# Side-chain choices for a minibinder against a Streptomyces DUF5753 protein

How does a small helical binder cover a surface where charged and nonpolar groups sit side by side? This site on a DUF5753 domain-containing protein from Streptomyces combined acidic loops, strands bearing valine and tyrosine, and a largely polar helix. Covering nonpolar groups generally helps binding, but stripping water from the neighboring charges is costly unless they find new partners.

Every structure and outcome here was computed, and none was measured.

Target sequence: MESDAARILTFQPMLVPGLLQTVEYATELIRSVDKGATEDERNSYIEVRRSRQEIFARDNPPQYVCLLDEAVLRREVGGPAVMAAQLDKILEMNNPPKLTIQVVPFAQGWHAGADGAFNIYSYPDPMDLDVVNLDYLDGALYLEEDQPVERYQLAFDELRAAAPASRQSVELISAVKREFMDRA

Starting binder: GELQRELREFLEEALAELERLLAKHAAEKAAGDHKAFGKVAEQVENHAMKSVRRLAQHRRAWDRAGVKDRSSVERAIEFFLAVLQKYSQ

Folding the sequences together gives this model.
Amino acid sequence: MESDAARILTFQPMLVPGLLQTVEYATELIRSVDKGATEDERNSYIEVRRSRQEIFARDNPPQYVCLLDEAVLRREVGGPAVMAAQLDKILEMNNPPKLTIQVVPFAQGWHAGADGAFNIYSYPDPMDLDVVNLDYLDGALYLEEDQPVERYQLAFDELRAAAPASRQSVELISAVKREFMDRA
Amino acid sequence: GELQRELREFLEEALAELERLLAKHAAEKAAGDHKAFGKVAEQVENHAMKSVRRLAQHRRAWDRAGVKDRSSVERAIEFFLAVLQKYSQ
């Protein structure tokens, strides 16, 4: 579904989205969520992540807008060194307007994204309506009907309008990365 | 009618492609190639999502034509959504 998308909008309240994850961050996630996974199962999980990230390297990459709750920056997945490297990757990938990272700070308080993470996929064919994906560690839900999809589009617009500009978001990410580096 | 025939023809093509991808997926799993296995799983996911989008277009055509019983197109959408859920991640 990402492979033919023209635009991907994501809101993430708890975890770095898979499209932005380092191998080390993703490895710690799968170890925490599926303690019974075999080494082959973990390797498959990681390879799916790597393969999906290739969309950014193709000739016509999708536009990507990622809204991260501040909690995502501070949740210590894999320890300080893993988090510092993860935040560094996010900073490296940030390239507005094609790939835009914005942070919803704690001071924003309650917001339209309080019900959880979501993704909105838009496609080049005008006959293809947007699809909403709700992605969990052990499952997914897809919404393709007009009313639910419009509700998530409005929620994303509200979140983005309330979030600081990308430059201010980069400053916050950099500051949190330095905090982890001091503890590494 | 024409709408039902168009749906049936699309479904025959979409299910044939799904069967081909699932056979390829099983072969890659048996070979133990986790990179190829993950790539084919992504192909199944992409095909299922594209099928859902095409079926949603059919449903809108049925709505515009005033067809009351849309149960067959709704069941088809539910089927490909289930494939998506199984092969996501």

The binder met the target mainly through its second helix, with support from its third. Each candidate was made from the best design so far and compared with it. Mutations always refer to the binder, and target residues are labeled as such.

## The target helix and the loop around target D128

Candidate 1 carried E42V, and predicted affinity increased greatly. On the binder's second helix, E42 had made a hydrogen bond to target S51. Valine instead rested against target S51 and R52, while binder F37 settled onto target S44 and V48 and binder H34 gained a hydrogen bond to target S44. A compact nonpolar residue probably let the helices fit together without the cost of partly burying a carboxylate. E42V was carried forward.

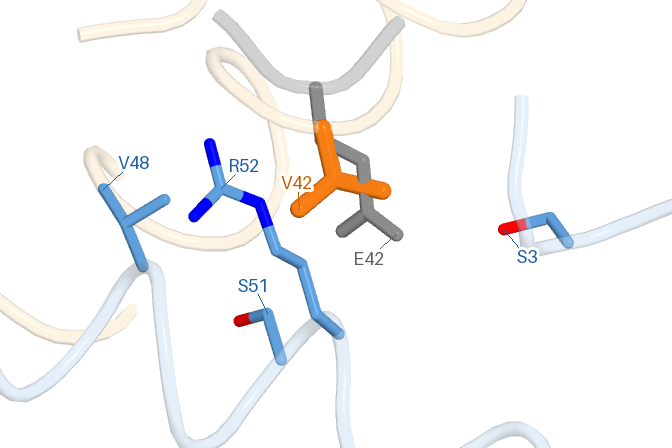
E42V beside target S3, V48, S51 and R52, with the old side chain gray, the new one orange and target residues blue. In every panel, a dashed line is a polar contact in that particular model; some don't hold up in repeat predictions, and the text doesn't count them.

Candidate 2 combined H34T and Q57F and was expected to be a much weaker binder. H34 had hydrogen-bonded to target D40 and S44 and touched target N43 and E47, whereas the shorter threonine reached only E47. Phenylalanine at binder position 57 kept contact with target M127 but could not reproduce glutamine's hydrogen bond to target D128. Either loss of polar contacts could have contributed, and neither mutation was kept.

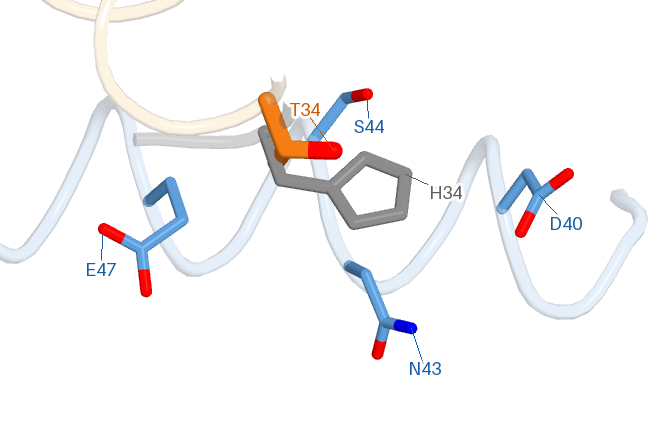
H34T with target D40, N43, S44 and E47.

With K35E and Q57K, candidate 3 was predicted to bind more weakly. Binder position 35 only grazed target E47 and S51 with either side chain. K57 replaced a hydrogen bond with salt bridges to target D125 and D128, while binder R53 lost contact with target V131. Placing a glutamate near target E47 may have been costly, but the two mutations were not separated.

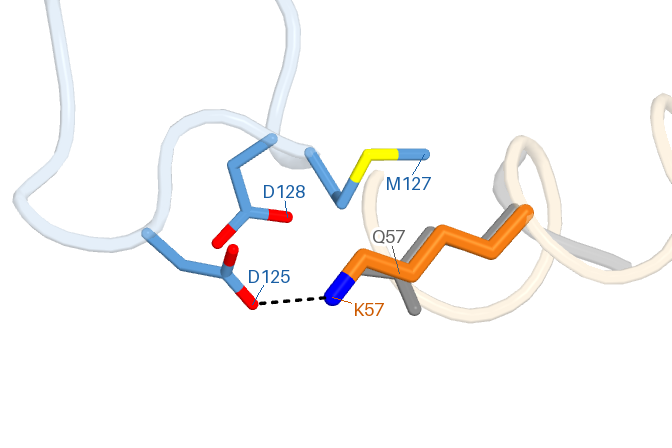
Q57K with target D125, M127 and D128.

## Around target V131 and E144

Candidate 4 introduced A56I, which was computed to be unfavorable. Alanine had scarcely reached target E144. Isoleucine made fuller contact with it, but binder V52 lost that same partner and binder R53 lost target V131. The branched side chain may have displaced its neighbors without adding much useful surface.

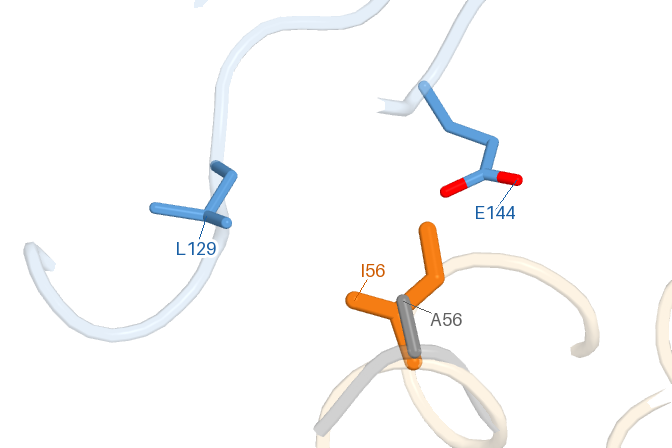
A56I near target L129 and E144.

Candidate 5 paired A41H with A56W, and the modelled interaction got stronger. H41 lay against target V48, which alanine had only brushed. W56 spanned target V131 and E144, and binder Q57 gained a hydrogen bond to the backbone of target M127. Binder V52 and R53 lost the same contacts as with isoleucine, but the broad indole ring may have compensated by covering target V131 itself. Neither mutation was tested alone, and both joined V42 in the best design so far.

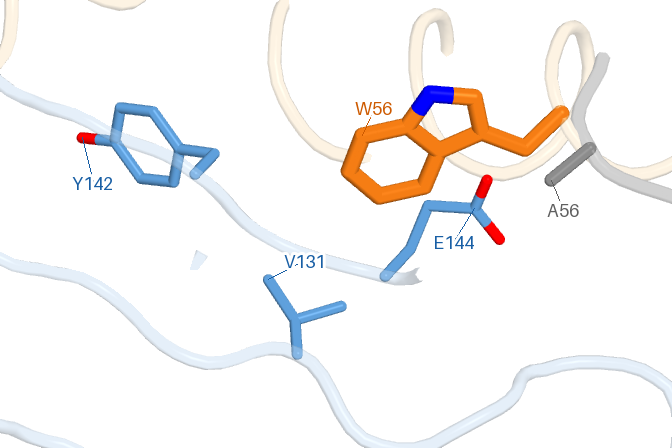
A56W with target V131, Y142 and E144.

## The target's N-terminus and the nearby aspartates

N46G, in candidate 6, left predicted affinity about the same. Binder N46 had hydrogen-bonded to target S3 and the backbone of target M1, and glycine hardly reached either. Those bonds may have been worth little more than the bonds to water they replaced. N46 stayed.

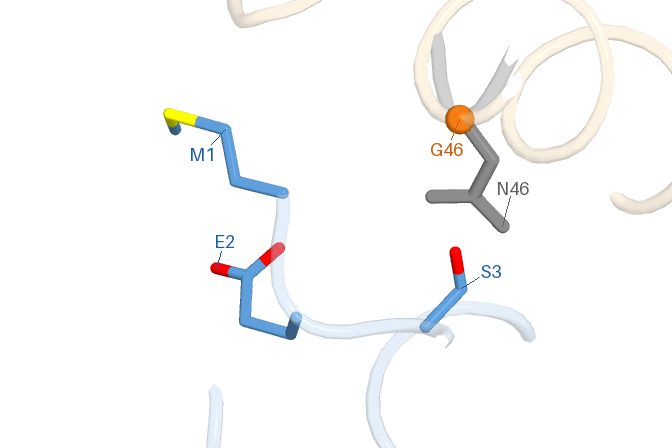
N46G beside target M1, E2 and S3.

Candidate 7 carried K39N and R53W, and predicted affinity decreased sharply. Binder R53 had formed salt bridges with target D4 and D128 while lying against target Y123, and binder K39 had made a backbone hydrogen bond to target S51. The variant could not be placed reliably on the target, so its contacts were unknown. Losing a positive charge between two aspartates was a plausible cause, although K39N could not be excluded.

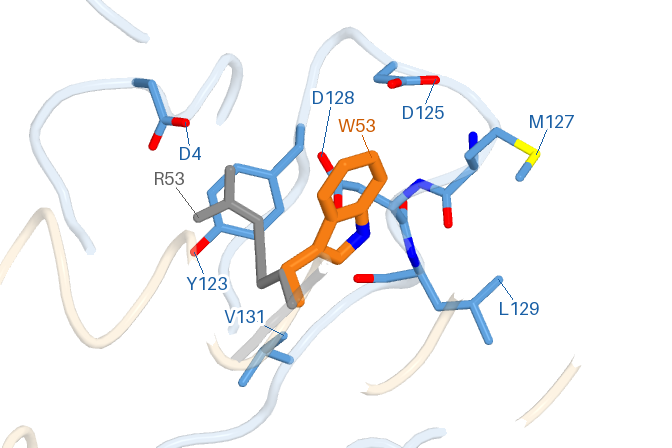
R53W laid onto the earlier design's pose, with target residues including D4, Y123 and D128.

## The strand around target Y142 and its surroundings

Candidate 8, with M49R and Q85K, was expected to bind about as well as the best design so far. Methionine had nestled against target M1, V131 and Y142, whereas arginine only skimmed target Y121, Y123 and Y142. On the binder's third helix, K85 gave up a hydrogen bond to the backbone of target A140 but touched both A140 and Y142. Gains and losses may have offset each other, and the pair was not retained.

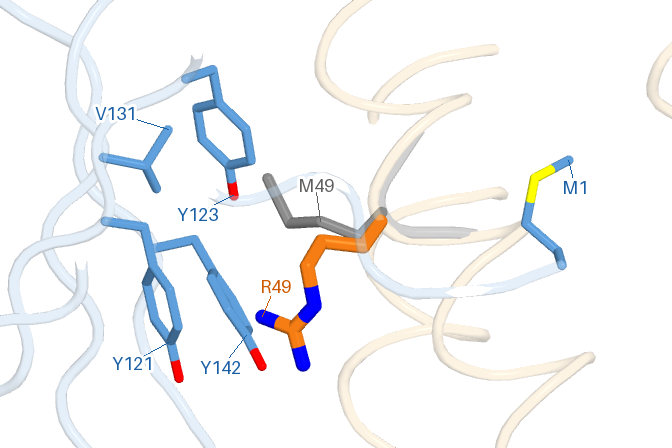
M49R among target M1, Y121, Y123, V131 and Y142.

Candidate 9 placed Q89R at the binder's C-terminus and was computed to be roughly neutral. Glutamine had made only glancing contact with target R52, L137 and G139. R89 formed a backbone hydrogen bond to target R52, which perhaps counted for little at a flexible chain end. Q89 remained.

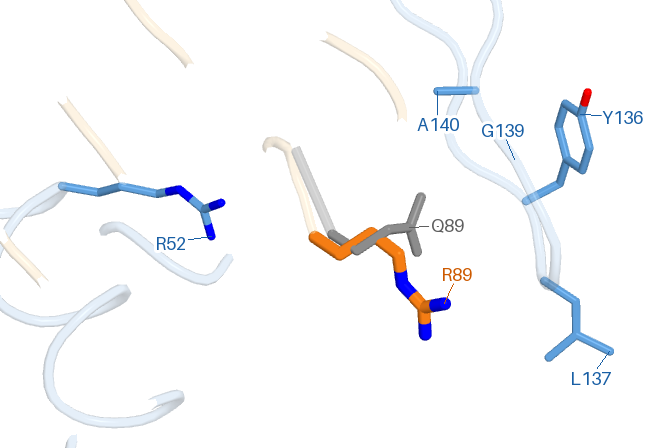
Q89R near target R52, Y136, L137, G139 and A140.

In candidate 10, N46K and W56Y made the modelled interaction weaker. Lysine lost the hydrogen bonds to target M1 and S3, and tyrosine kept contact with target E144 but no longer reached target V131. Since glycine had shed the same hydrogen bonds without penalty, the smaller ring or a cost specific to lysine seemed the likelier explanation.

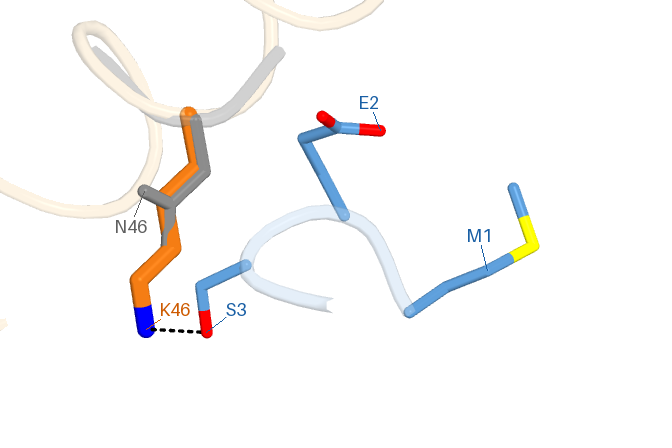
N46K with target M1, E2 and S3.

Candidate 11 changed the third helix with L84H and Q85L, and predicted affinity decreased. H84 stayed against target Y142 and added a hydrogen bond to it, but binder S88 lost its own bond to that tyrosine. L85 still touched target A140 but could not hydrogen-bond to its backbone. The new bond apparently did not make up for disturbing the existing polar network.

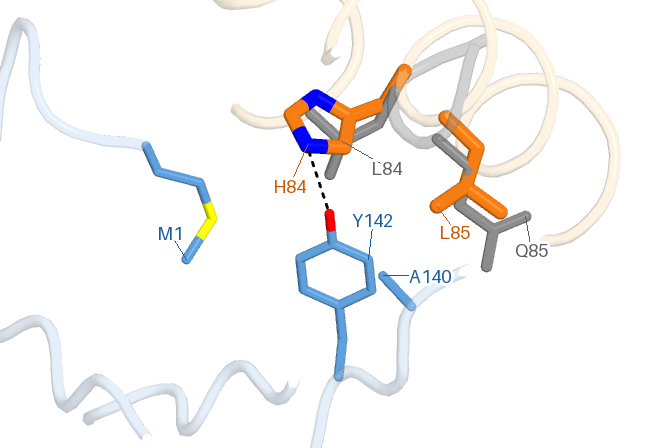
L84H and Q85L with target M1, A140 and Y142.

## Along the binder's second helix

Candidate 12, carrying F37I and V42M, was expected to be a weaker binder. The F37 ring had covered target S44 and V48, while isoleucine only just reached S44. V42 had touched target V48, S51 and R52, while methionine kept only S51. Both mutations withdrew contact from target V48, suggesting that shape mattered here as well as nonpolar character.

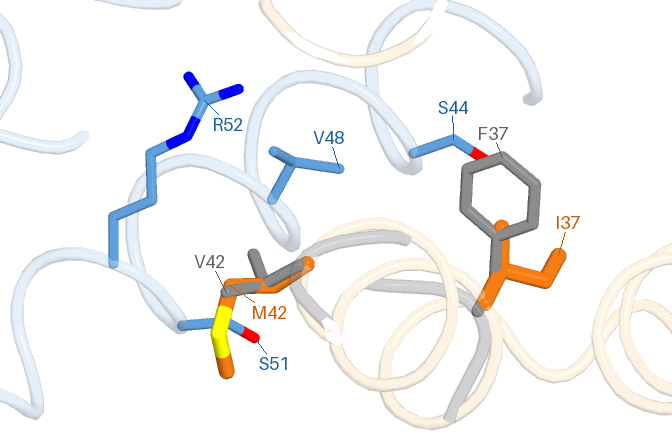
F37I and V42M against target S44, V48, S51 and R52.

Candidate 13 combined E28A and Q57R, with little change in predicted affinity. Position 28, on the binder's first helix, had no lasting target contact in either form. R57 stayed against target M127 and exchanged glutamine's hydrogen bonds for salt bridges to target D125 and D128. As in the lysine variant, extra charge pairing at this loop brought no evident gain, and the mutations were not kept.

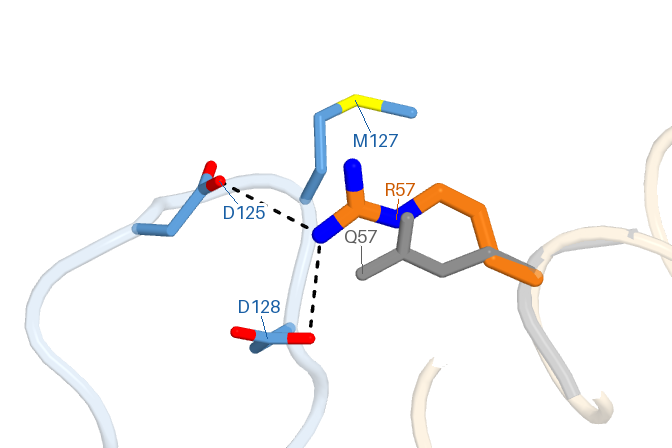
Q57R beside target D125, M127 and D128.

W56H and R60K together, in candidate 14, were computed to be strongly unfavorable. Histidine hydrogen-bonded to target E144 but did not reach target V131. Binder R60 had made a salt bridge to target E144 and a hydrogen bond to the backbone of target M127 while touching target L129. Lysine kept only the L129 contact, and binder Q57 also lost its bond to the target backbone. Although lysine preserved the charge, it probably could not link these partners as arginine's broad guanidinium group had. Its share of the loss remained unknown.

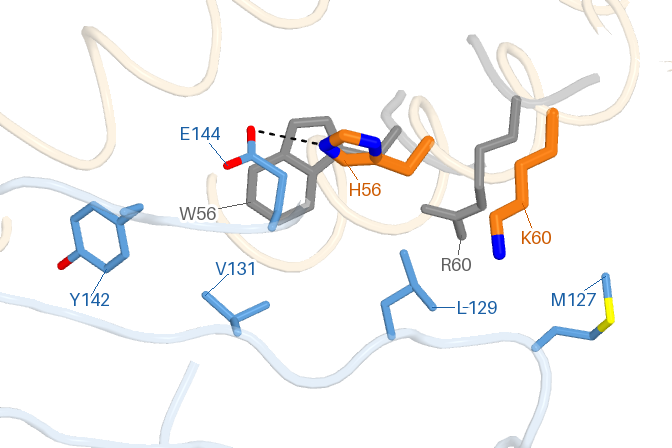
W56H and R60K with target M127, L129, V131, Y142 and E144.

Candidate 15 carried N46K and R60F and was predicted to bind far more weakly. The binder shifted on the target, leaving K46 without a stable partner and putting F60 against target D40 instead of arginine's former partners. Binder R53 also lost its salt bridge to target D4. This fitted a role for R60 in holding the binder's position, though N46K may have contributed.

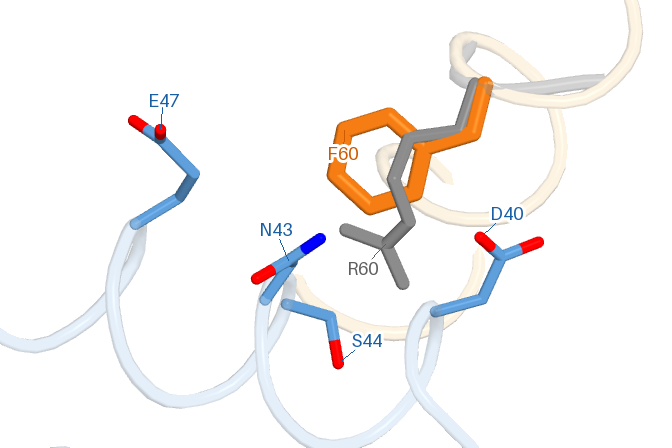
R60F with the old binder laid onto the new pose, near target D40, N43, S44 and E47.

The modelled interaction was essentially unchanged by K50M in candidate 16. Lysine had leaned on target D4 without a salt bridge, and methionine made no persistent contact. Binder N46 lost its hydrogen bond to target S3 but gained contact with target E2. The K50 contact therefore appeared dispensable, and the best design so far stayed as it was.

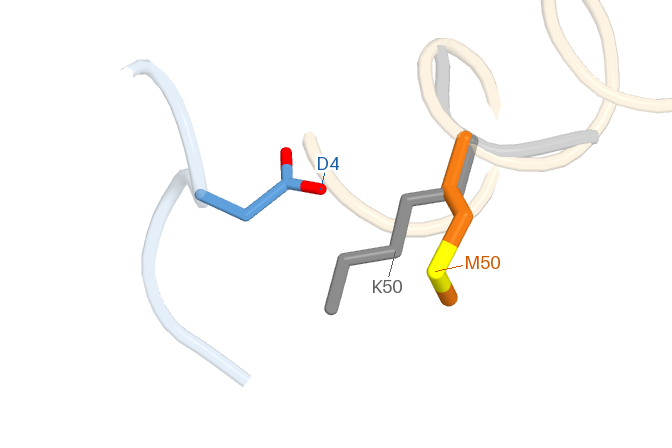
K50M near target D4.

Candidate 17 combined V42R and R53G, and predicted affinity decreased steeply. No trustworthy binding pose emerged, so only the old contacts offered clues. Glycine removed the side chain that had bridged target D4 and D128, while arginine put a long, positive side chain where valine had fitted beside target R52. Either could have been damaging.

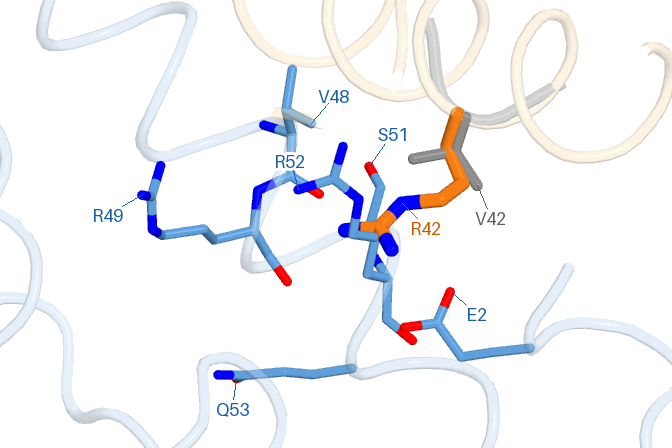
V42R laid onto the earlier design's pose, with target residues including V48, S51 and R52.

Candidate 18, with V42W and E45W, was predicted to bind about as tightly as the best design so far. W42 preserved contact with target V48, S51 and R52 and added a hydrogen bond to the V48 backbone. W45 gave up a salt bridge to target R52 but removed a negative charge close to target E2, touched target Y121 and hydrogen-bonded to target Y142. Several contacts with the target's N-terminus were lost, possibly canceling the gains. Neither mutation was kept.

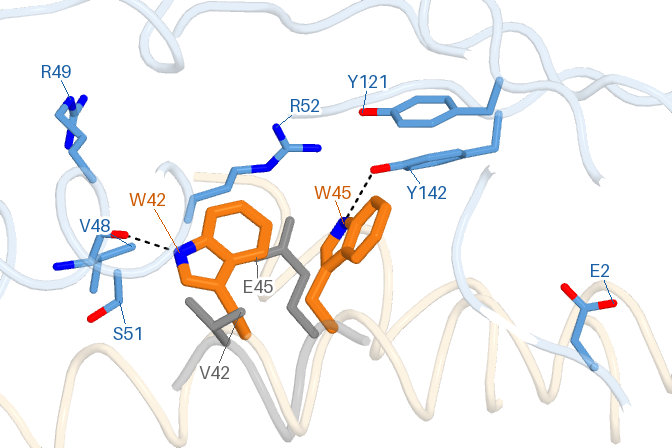
V42W and E45W with target residues including E2, V48, R52, Y121 and Y142.

## The interface as a whole

Candidate 5 was the best overall. With A41H, E42V and A56W, it was predicted to bind much more tightly than the starting design, and its interface was modelled with confidence.

Final binder: GELQRELREFLEEALAELERLLAKHAAEKAAGDHKAFGKVHVQVENHAMKSVRRLWQHRRAWDRAGVKDRSSVERAIEFFLAVLQKYSQ

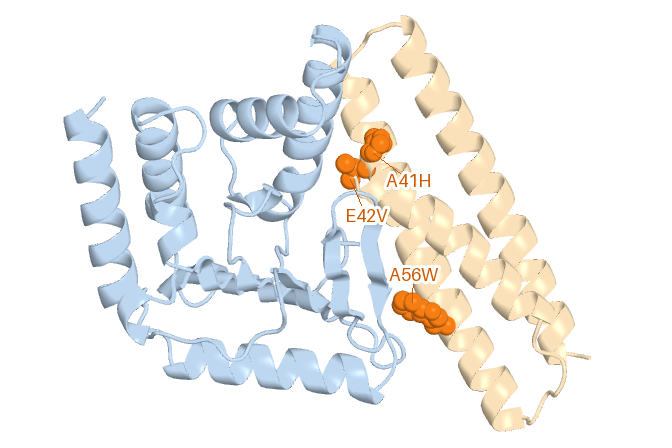
The final complex, with the target pale blue, the binder pale orange and side chains that differ from the start as orange spheres.

Against the target helix, the predictions favored an uncharged residue at binder position 42 that fitted target V48, S51 and R52. Valine had the clearest support, and tryptophan was tolerated alongside E45W. Binder H34 supplied hydrogen bonds nearby, while the rings of F37 and H41 covered target V48.

Toward the acidic loops, the predictions favored binder R53 between target D4 and D128, binder R60 between target M127 and E144, and a large ring at binder position 56 reaching target V131. These preferences were inferred from paired mutations, but every candidate that lost either arginine was predicted to bind far more weakly. Binder position 57 accepted glutamine or arginine, and on the third helix L84 with Q85 suited target Y142 and A140.

Binder positions 46, 50 and 89 each tolerated a single mutation. The predictions argued against removing either arginine, placing isoleucine at binder position 56, giving up contact with target V48, or assuming that an added salt bridge would improve the design.